# Reshaping a nanobody against a bacterial glutaredoxin

The target is a glutaredoxin, a small bacterial redox protein.

Target sequence: MAKVRMYCTRFCPYCIMAIRLLTKKGQEIEKIFVDDDPSLRDHMIEESQGRTTVPQIFIDEAHIGGYTDMVQLDHNDALDSLLTAEAAI

Starting nanobody: EVQLVESGGGLVQAGESLRLSCAASGSISSILIMGWYRQPPGKQREGVAAIFTDGRTVYAESVKGRFAISKANAKNTVYLQMNSLRPEDTAVYYCKVTLVYGVYWGQGTQVTVSS

The predicted pose of the binder on its target:
């Protein structure tokens, strides 16, 4: 299984939906809560190529983007390949 | 729009080697996965090998130890080194490239391994 990191806030609807999608696939998530933490939020922006919104999702340190980007990967049958290497073949 | 060009296929005898190349061009964002698939005569397309952004690789059991996948990031190119070829490796080989917003396939290159 891949290592998934996600910058999020506790009540963000897209964060909740992203967690639900990954959890449904059996994926564990390292959640980094940026609520009221300007230094963590700045770090998120730096890693996310300037993106300022949550969630920001990383799979094995590759920047995927937000919830809608991850949904597009899933619709293209590519998300499982990233989460489980054997699914890539 | 992304275009993939495979090369390096051909006819060889069992035990010989071939090296396939696949170069990606066009509107390329970050490539997440590059891979090789094959379609043997009369069979469905099957996965052969893939390489991830971080350099991790995965192989089908039937090719482990004989095939090696690699990439040249500066050229957006993936390679498949095929050693100790067997007649059952005969297939059309396709490259596949995965970006966040799209999955793209090459046109295929024929590999034929004679006894």
């Amino acid at each position: 299984m891949a290592k998934v990191r996600m910058y999020c806030t506790r009540f963000c609807p897209y964060c909740i939906m992203a967690i639900r999608l990954l959890t449904k696939k059996g994926q564990e998530i390292e959640k980094i809560f940026v609520d009221d933490d300007p230094s963590l939020r700045d770090h998120m922006i730096e890693e996310s190529q300037g993106r300022t919104t949550v969630p920001q999702i990383f799979i094995d340190e590759a920047h995927i983007g937000g919830y809608t980007d991850m949904v597009q990967l899933d619709h293209n049958d590519a998300l499982d390949s990233l989460l489980t290497a054997e699914a890539a073949i | 729009e992304v275009q993939l060009v495979e090369s390096g296929g051909g006819l060889v005898q069992a035990g010989e080697s071939l090296r396939l190349s696949c170069a990606a061009s066009g509107s390329i964002s970050s490539i997440l996965i590059m891979g090789w698939y094959r379609q043997p005569p009369g069979k469905q397309r099957e996965g052969v090998a893939a390489i991830f952004t971080d350099g991790r690789t995965v192989y089908a059991e039937s090719v482990k130890g004989r095939f090696a996948i690699s990439k040249a990031n500066a050229k957006n190119t993936v390679y498949l080194q095929m050693n100790s070829l067997r007649p059952e490796d005969t297939a059309v080989y396709y490259c596949k490239v995965t970006l966040v917003y799209g999955v793209y396939w090459g046109q295929g290159t024929q590999v034929t391994v004679s006894s």

Residues are numbered sequentially along each chain, without an antibody numbering scheme. Nothing here is measured in a lab: every structure and every outcome is a computed prediction.

The nanobody sits against the target's C-terminal helices and a neighboring strand. In CDR1, Leu32 lies against target Ile64, Leu73 and Leu82, while Ile33 meets target Ser81 and Leu82. In CDR2, Phe52 covers target Ala85 and Ala88, and Val58 covers target Ala85 and Ile89. The nanobody's Arg56 forms a salt bridge with target Asp60, and its Asp54 lies near that same acid. Framework Tyr37 hydrogen-bonds to the backbone of target Ala88, and the backbone of Tyr101, in CDR3, bonds to target Gln72.

Each design changes the parent sequence, meaning the best one so far, which is initially the starting nanobody.

## 1. Position 58

Alanine in place of Val58 is predicted to diminish binding. It still reaches target Ala85 and Ile89, but with two fewer carbons it probably buries less of that nonpolar surface.

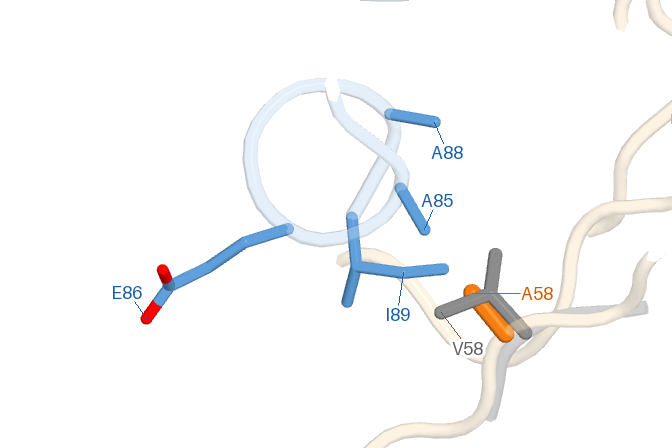
Alanine in place of Val58 near target Ala85 and Ile89, with the old side chain gray, the new one orange and target residues blue. The close-ups each come from a single predicted structure, whose polar contacts are dashed; the text goes by what most predictions agree on, which may be fewer bonds.

## 2. Position 52

With leucine in place of Phe52, predicted binding diminishes. The ring lay against target Ala85 and Ala88, whereas leucine only grazes them, along with target Ser81 and Leu82. Binder Thr53 gains contact with target Ala62, apparently too little to replace a broad, flat side chain.

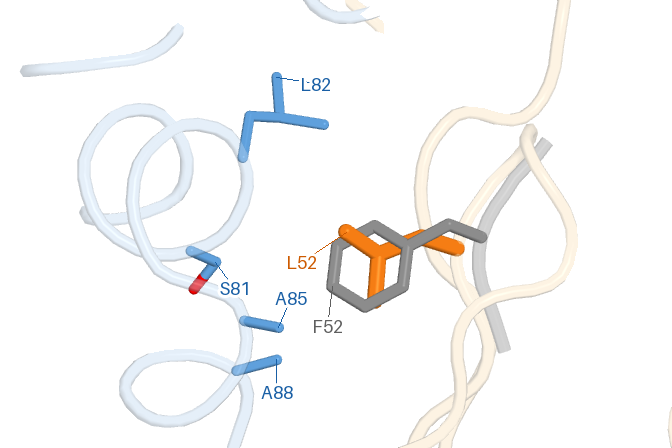
Leucine in place of Phe52, with target Ser81, Leu82, Ala85 and Ala88.

## 3. Positions 32 and 99

Valine in place of Leu32, with phenylalanine in place of Leu99, is predicted to diminish binding sharply. No reliable bound arrangement emerges. Shortening Leu32 may loosen its hold on target Ile64, Leu73 and Leu82, or the new ring may crowd target Leu73, which Leu99 only brushed.

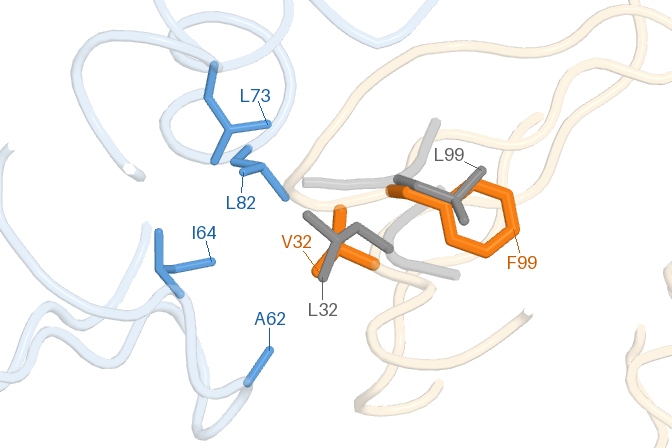
Valine in place of Leu32 and phenylalanine in place of Leu99, with target Ile64, Leu73 and Leu82.

## 4. Positions 52 and 59

Tyrosine in place of Phe52 and leucine in place of Tyr59 together diminish predicted binding. Tyr52 keeps target Ala88 and hydrogen-bonds to the backbone of target Ser81, but no longer rests on target Ala85. Either residue at 59 just skims target Ile89. Binder Asp54 also leaves the vicinity of target Asp60, yet that relief and the new bond seem not to cover the loss.

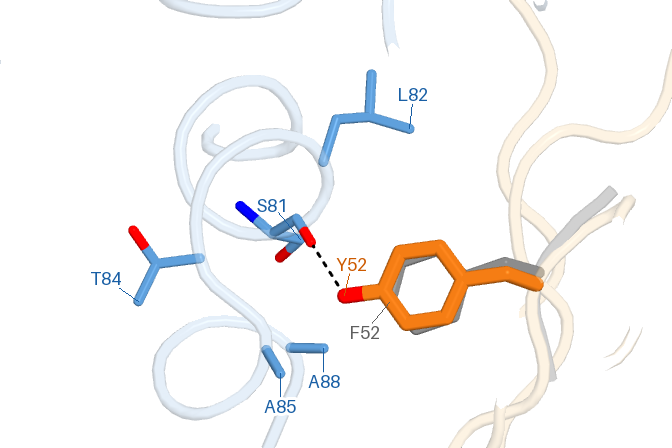
Tyrosine in place of Phe52, with target Ser81, Ala85 and Ala88.

## 5. Position 58

Tryptophan in place of Val58 is expected to diminish binding severely. The complex can no longer be modelled with confidence. The space beside target Ala85 and Ile89, which accommodates valine, is probably too tight for a double ring.

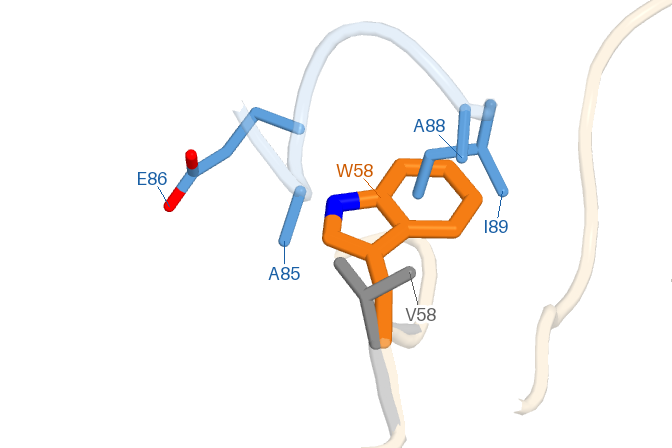
Tryptophan in place of Val58, laid onto the parent's pose beside target Ala85 and Ile89.

## 6. Positions 56 and 59

Leucine in place of Arg56, plus arginine in place of Tyr59, greatly diminishes predicted binding. The nanobody finds no convincing position. Leucine cannot keep the salt bridge to target Asp60, a plausible cause, although a new charge near target Ile89 could also contribute.

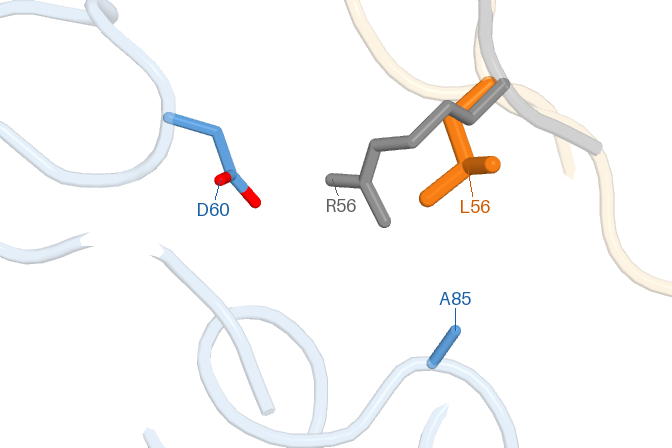
Leucine in place of Arg56, laid onto the parent's pose near target Asp60 and Ala85.

## 7. Position 102

Serine in place of Gly102 is predicted to diminish binding. Both residues make only glancing contact with target Asn76, and the backbone of binder Tyr101 even gains a hydrogen bond to it. The contacts don't explain the result; perhaps CDR3 needs glycine's flexibility.

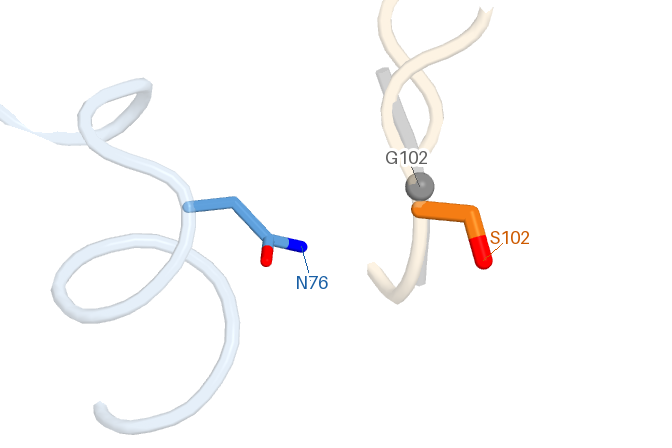
Serine in place of Gly102, beside target Asn76.

## 8. Positions 56 and 101

This design has leucine in place of Arg56 and arginine in place of Tyr101, and predicted binding diminishes steeply. With no dependable model of the complex, the fate of the backbone bond from 101 to target Gln72 is unknown. As in design 6, the bridge to target Asp60 is removed, which casts suspicion on Leu56 without isolating it.

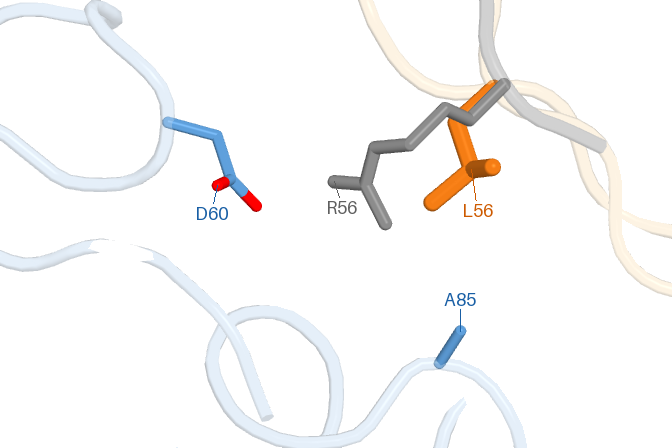
Leucine in place of Arg56, overlaid on the parent's pose with target Asp60 and Ala85.

## 9. Positions 58 and 100

Tyrosine in place of Val58 and histidine in place of Val100 are predicted to diminish binding heavily. The docking becomes uncertain. Val58 nestled against target Ala85 and Ile89, while Val100 lightly touched target Ile64, Asp69 and Leu73. Either ring could be too bulky, and the one at 58 echoes design 5.

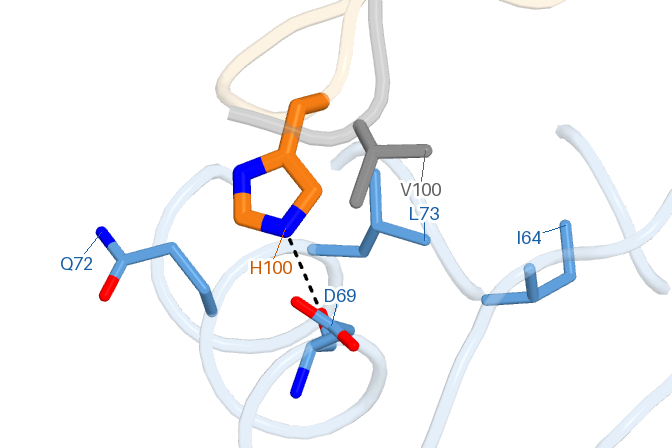
Histidine in place of Val100, with target Ile64, Asp69, Gln72 and Leu73.

## 10. Positions 32 and 101

With tryptophan in place of Leu32 and phenylalanine in place of Tyr101, modelled binding diminishes drastically. No trustworthy complex results. Position 101 loses just a hydroxyl and bonded to target Gln72 through its backbone, so the likelier problem is tryptophan overfilling the patch at target Ile64, Leu73 and Leu82.

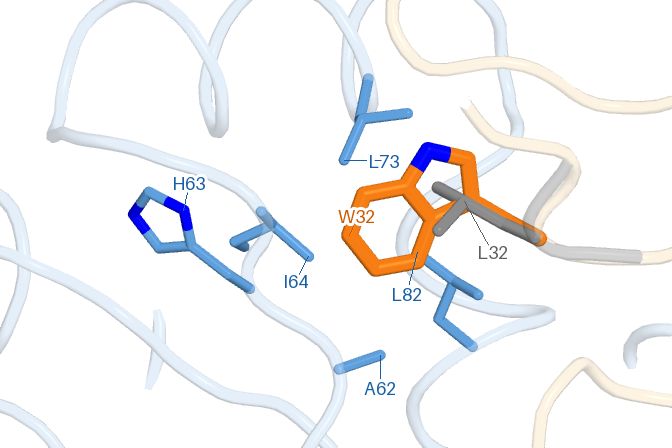
Tryptophan in place of Leu32, with target Ile64, Leu73 and Leu82.

## 11. Positions 54 and 99

Serine in place of Asp54, with glutamine in place of Leu99, is predicted to boost binding. Neutral serine sits lightly beside target Asp60, ending a close approach of two negative charges. Gln99 skims target Leu73, as leucine did. Elsewhere, binder Phe52 adds contact with target Ser81, and binder Val100 with target Asp69. Relief of repulsion is an appealing explanation, but neither change is tested alone. Both enter the parent sequence.

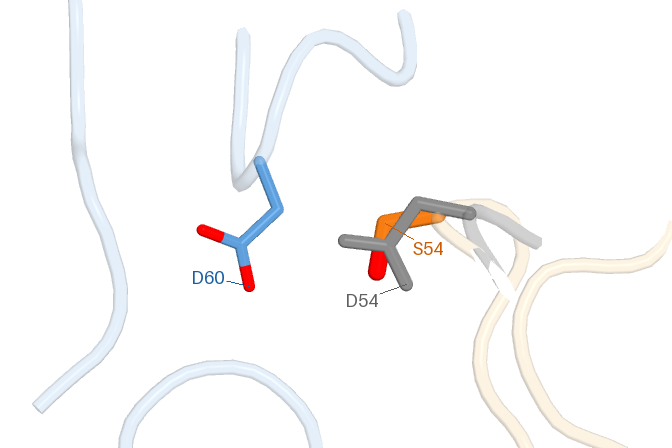
Serine in place of Asp54, beside target Asp60.

## 12. Positions 54 and 98

Histidine in place of Ser54 and isoleucine in place of Thr98 diminish predicted binding. The larger residues press more closely on target Asp60 and Ala78, respectively. Binder Tyr37 also reaches target Ile89, and binder Tyr101 bonds to target Arg51. However, Phe52 loses target Ser81 and Ala85, and Val58 loses target Glu86, suggesting that added bulk shifts CDR2 on the last helix.

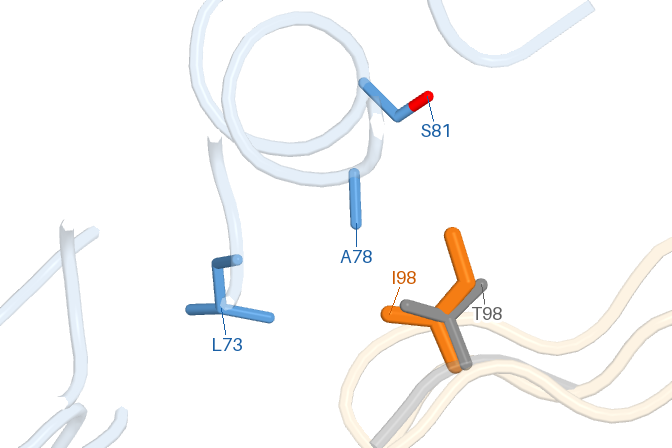
Isoleucine in place of Thr98, with target Leu73, Ala78 and Ser81.

## 13. Positions 53 and 100

Tyrosines in place of Thr53 and Val100 are predicted to diminish binding greatly. Position 53 keeps its contact with target Ala62. Position 100 trades target Asp69 for His63 and Ile64, bonding to the His63 backbone, and binder Tyr37 gains target Ile89. Again Phe52 loses target Ser81 and Ala85, and Val58 loses target Glu86, so gains along the strand may come at the helix's expense.

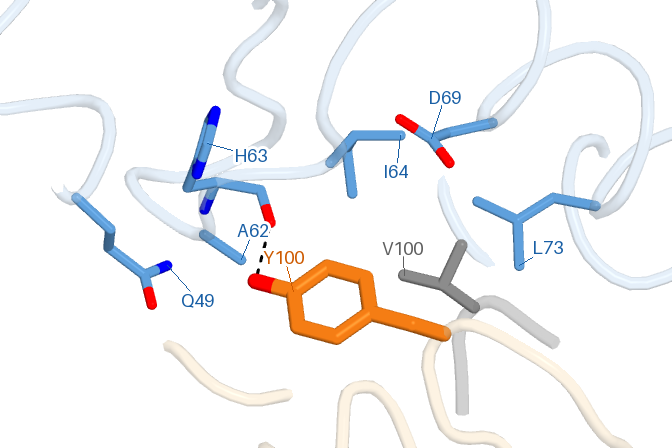
Tyrosine in place of Val100, with target His63, Ile64 and Asp69.

## 14. Position 103

Isoleucine in place of Val103 leaves predicted binding essentially unchanged. The extra carbon firms up a faint contact with target Asn76, but a nonpolar group probably gains little against this polar residue. The parent sequence keeps valine.

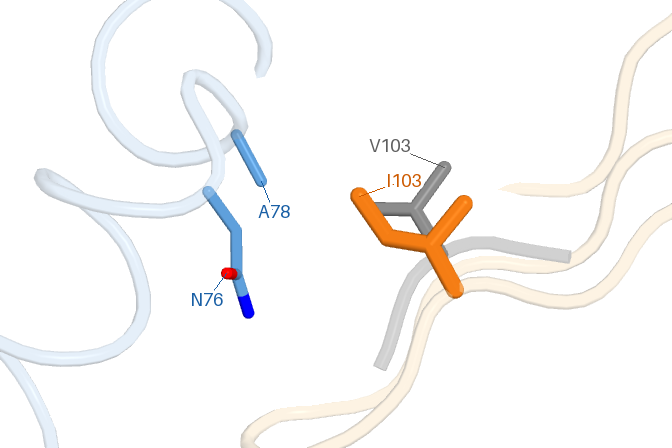
Isoleucine in place of Val103, near target Asn76 and Ala78.

## 15. Positions 33 and 52

Leucine in place of Ile33, alongside arginine in place of Phe52, is expected to diminish binding. Arg52 makes a salt bridge with target Asp60 and bonds to the backbone of target Ser81 and Thr84, but gives up the ring's coverage of target Leu82, Ala85 and Ala88. Leu33 keeps target Ser81 while swapping Leu82 for Ala88. Binder Tyr37 and Ala50 gain contacts at the target's tail, and Val58 loses target Glu86. Polar bonds seem a poor exchange for burying target Leu82.

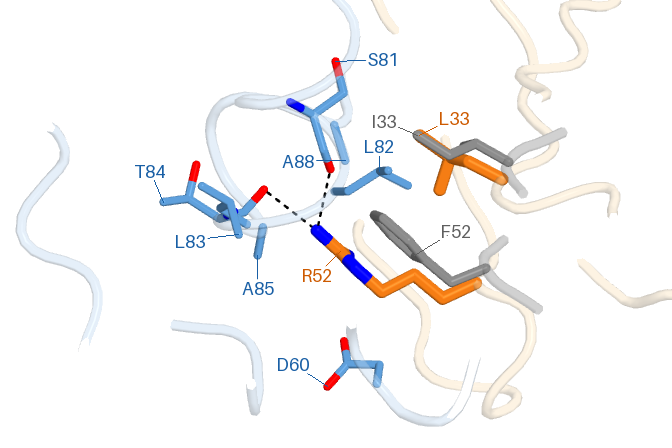
Arginine in place of Phe52 and leucine in place of Ile33, with target Asp60, Ser81, Leu82, Thr84 and Ala88.

## 16. Position 101

On its own, arginine in place of Tyr101 is predicted to boost binding. In the current parent, tyrosine bonded to target Asp69 and leaned on target Gln72. Arginine instead makes a backbone hydrogen bond to that glutamine, and binder Arg56 gains a salt bridge with target Glu86. A positive charge may suit this acidic surface, though Arg101 forms no bridge itself. This points further to Leu56 as the trouble in design 8, albeit on a different parent. Arg101 is carried forward.

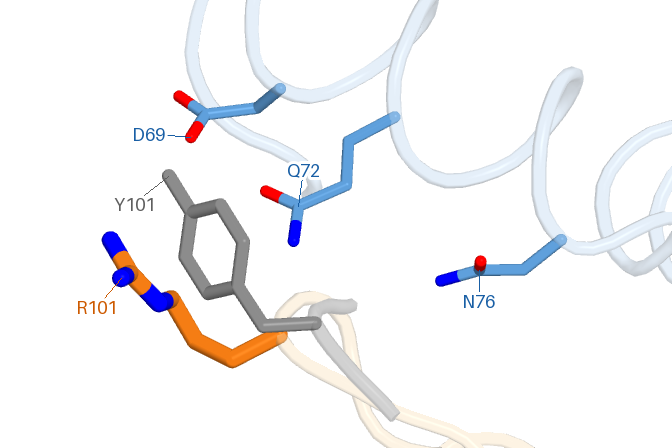
Arginine in place of Tyr101, with target Asp69, Gln72 and Asn76.

## 17. Position 100

Predicted binding diminishes with leucine in place of Val100. Valine met target Ile64 and Asp69, and leucine keeps only the former. Binder Phe52 loses target Leu82, while Arg56 loses target Ala85 and the Glu86 bridge. One extra carbon appears enough to nudge the whole nanobody.

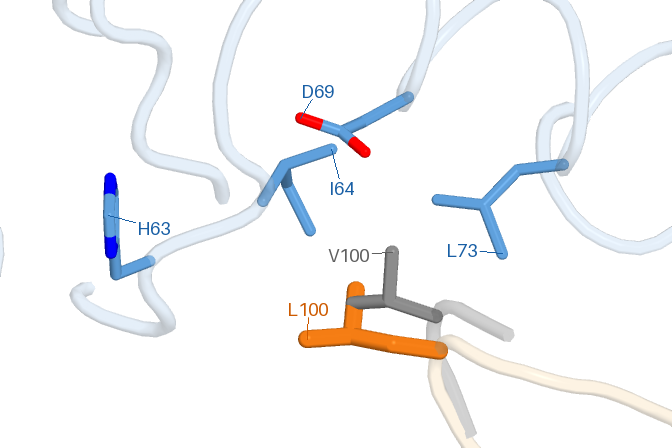
Leucine in place of Val100, with target Ile64, Asp69 and Leu73.

## 18. Positions 58 and 98

Alanine in place of Val58, now with valine in place of Thr98, is predicted to diminish binding. Either residue at 98 only grazes target Leu73 and Ala78. Ala58 retains target Ala85 and Ile89 but misses Glu86. Binder Arg56 regains its bridge to target Asp60, yet it and Phe52 both lose target Ala85, and Phe52 loses target Leu82. Design 1 makes alanine the likelier cause.

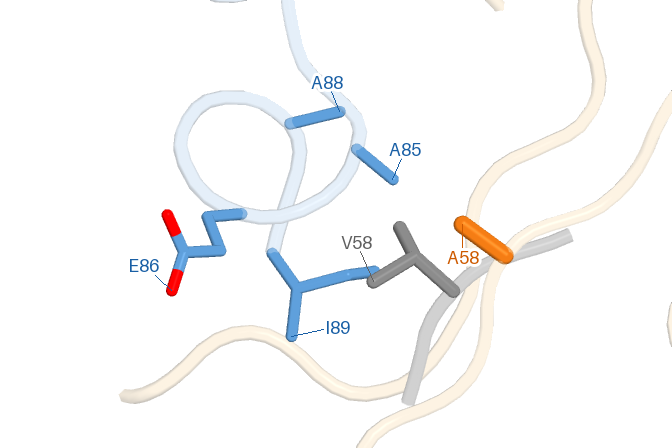
Alanine in place of Val58, with target Ala85, Glu86 and Ile89.

## 19. Positions 30 and 103

Asparagine in place of Ser30 and isoleucine in place of Val103 make no clear difference to predicted binding. Serine had no consistent partner, whereas Asn30 bonds to the backbone of target His63, and Ile103 again settles against target Asn76. These peripheral contacts seem to add little, and neither change is kept.

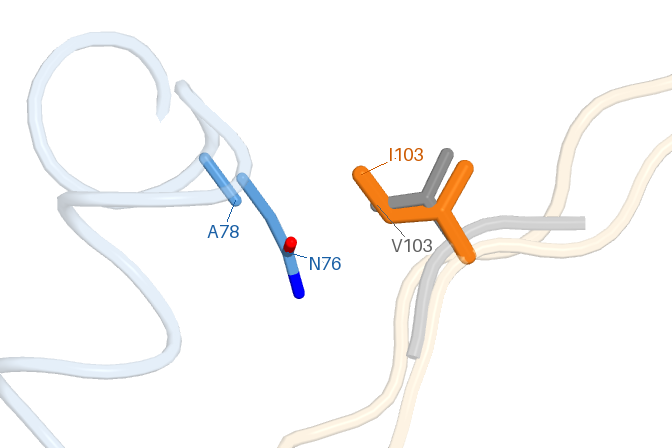
Isoleucine in place of Val103, with target Asn76 and Ala78.

## What this target wants from a binder

Design 16 is the best overall, with serine in place of Asp54, glutamine in place of Leu99 and arginine in place of Tyr101. Its interface is confidently modelled, and it is predicted to bind far better than the starting nanobody.

Final sequence: EVQLVESGGGLVQAGESLRLSCAASGSISSILIMGWYRQPPGKQREGVAAIFTSGRTVYAESVKGRFAISKANAKNTVYLQMNSLRPEDTAVYYCKVTQVRGVYWGQGTQVTVSS

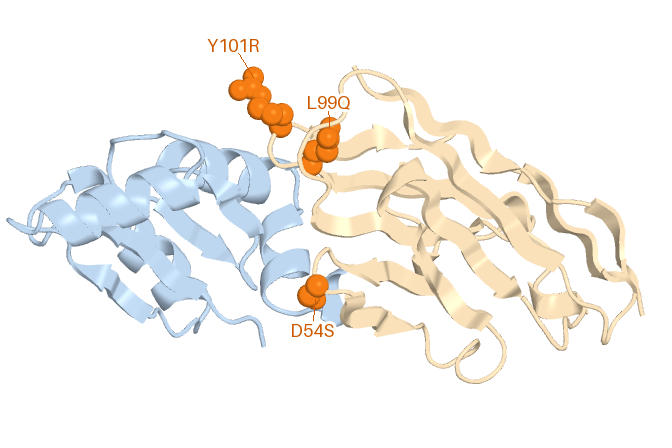
The final complex, with the target pale blue, the nanobody pale orange and side chains that differ from the start as orange spheres.

The predictions favor a closely fitted nonpolar core. That means the binder's Leu32 and Ile33 over the patch around target Leu82, a flat hydrophobic ring at 52 over target Ala85 and Ala88, and compact valines at 58, by target Ile89, and at 100, by target Ile64 and Asp69. Binder Tyr37 holds the target's tail through a hydrogen bond.

Around that core, they favor charges suited to an acidic surface: arginine at binder position 56, within reach of target Asp60 or Glu86, and another at 101. A small neutral residue at 54 is favored in combination with glutamine at 99, and glycine is preferred to serine at 102.

They argue against bulky rings at 32, 58 or 100, shrinking 58, and removing the charge at 56, although much of that evidence comes from paired changes. Extra contacts at the rim bring no predicted gain here, and designs that acquire them while loosening Phe52's hold on the last helix fare worse.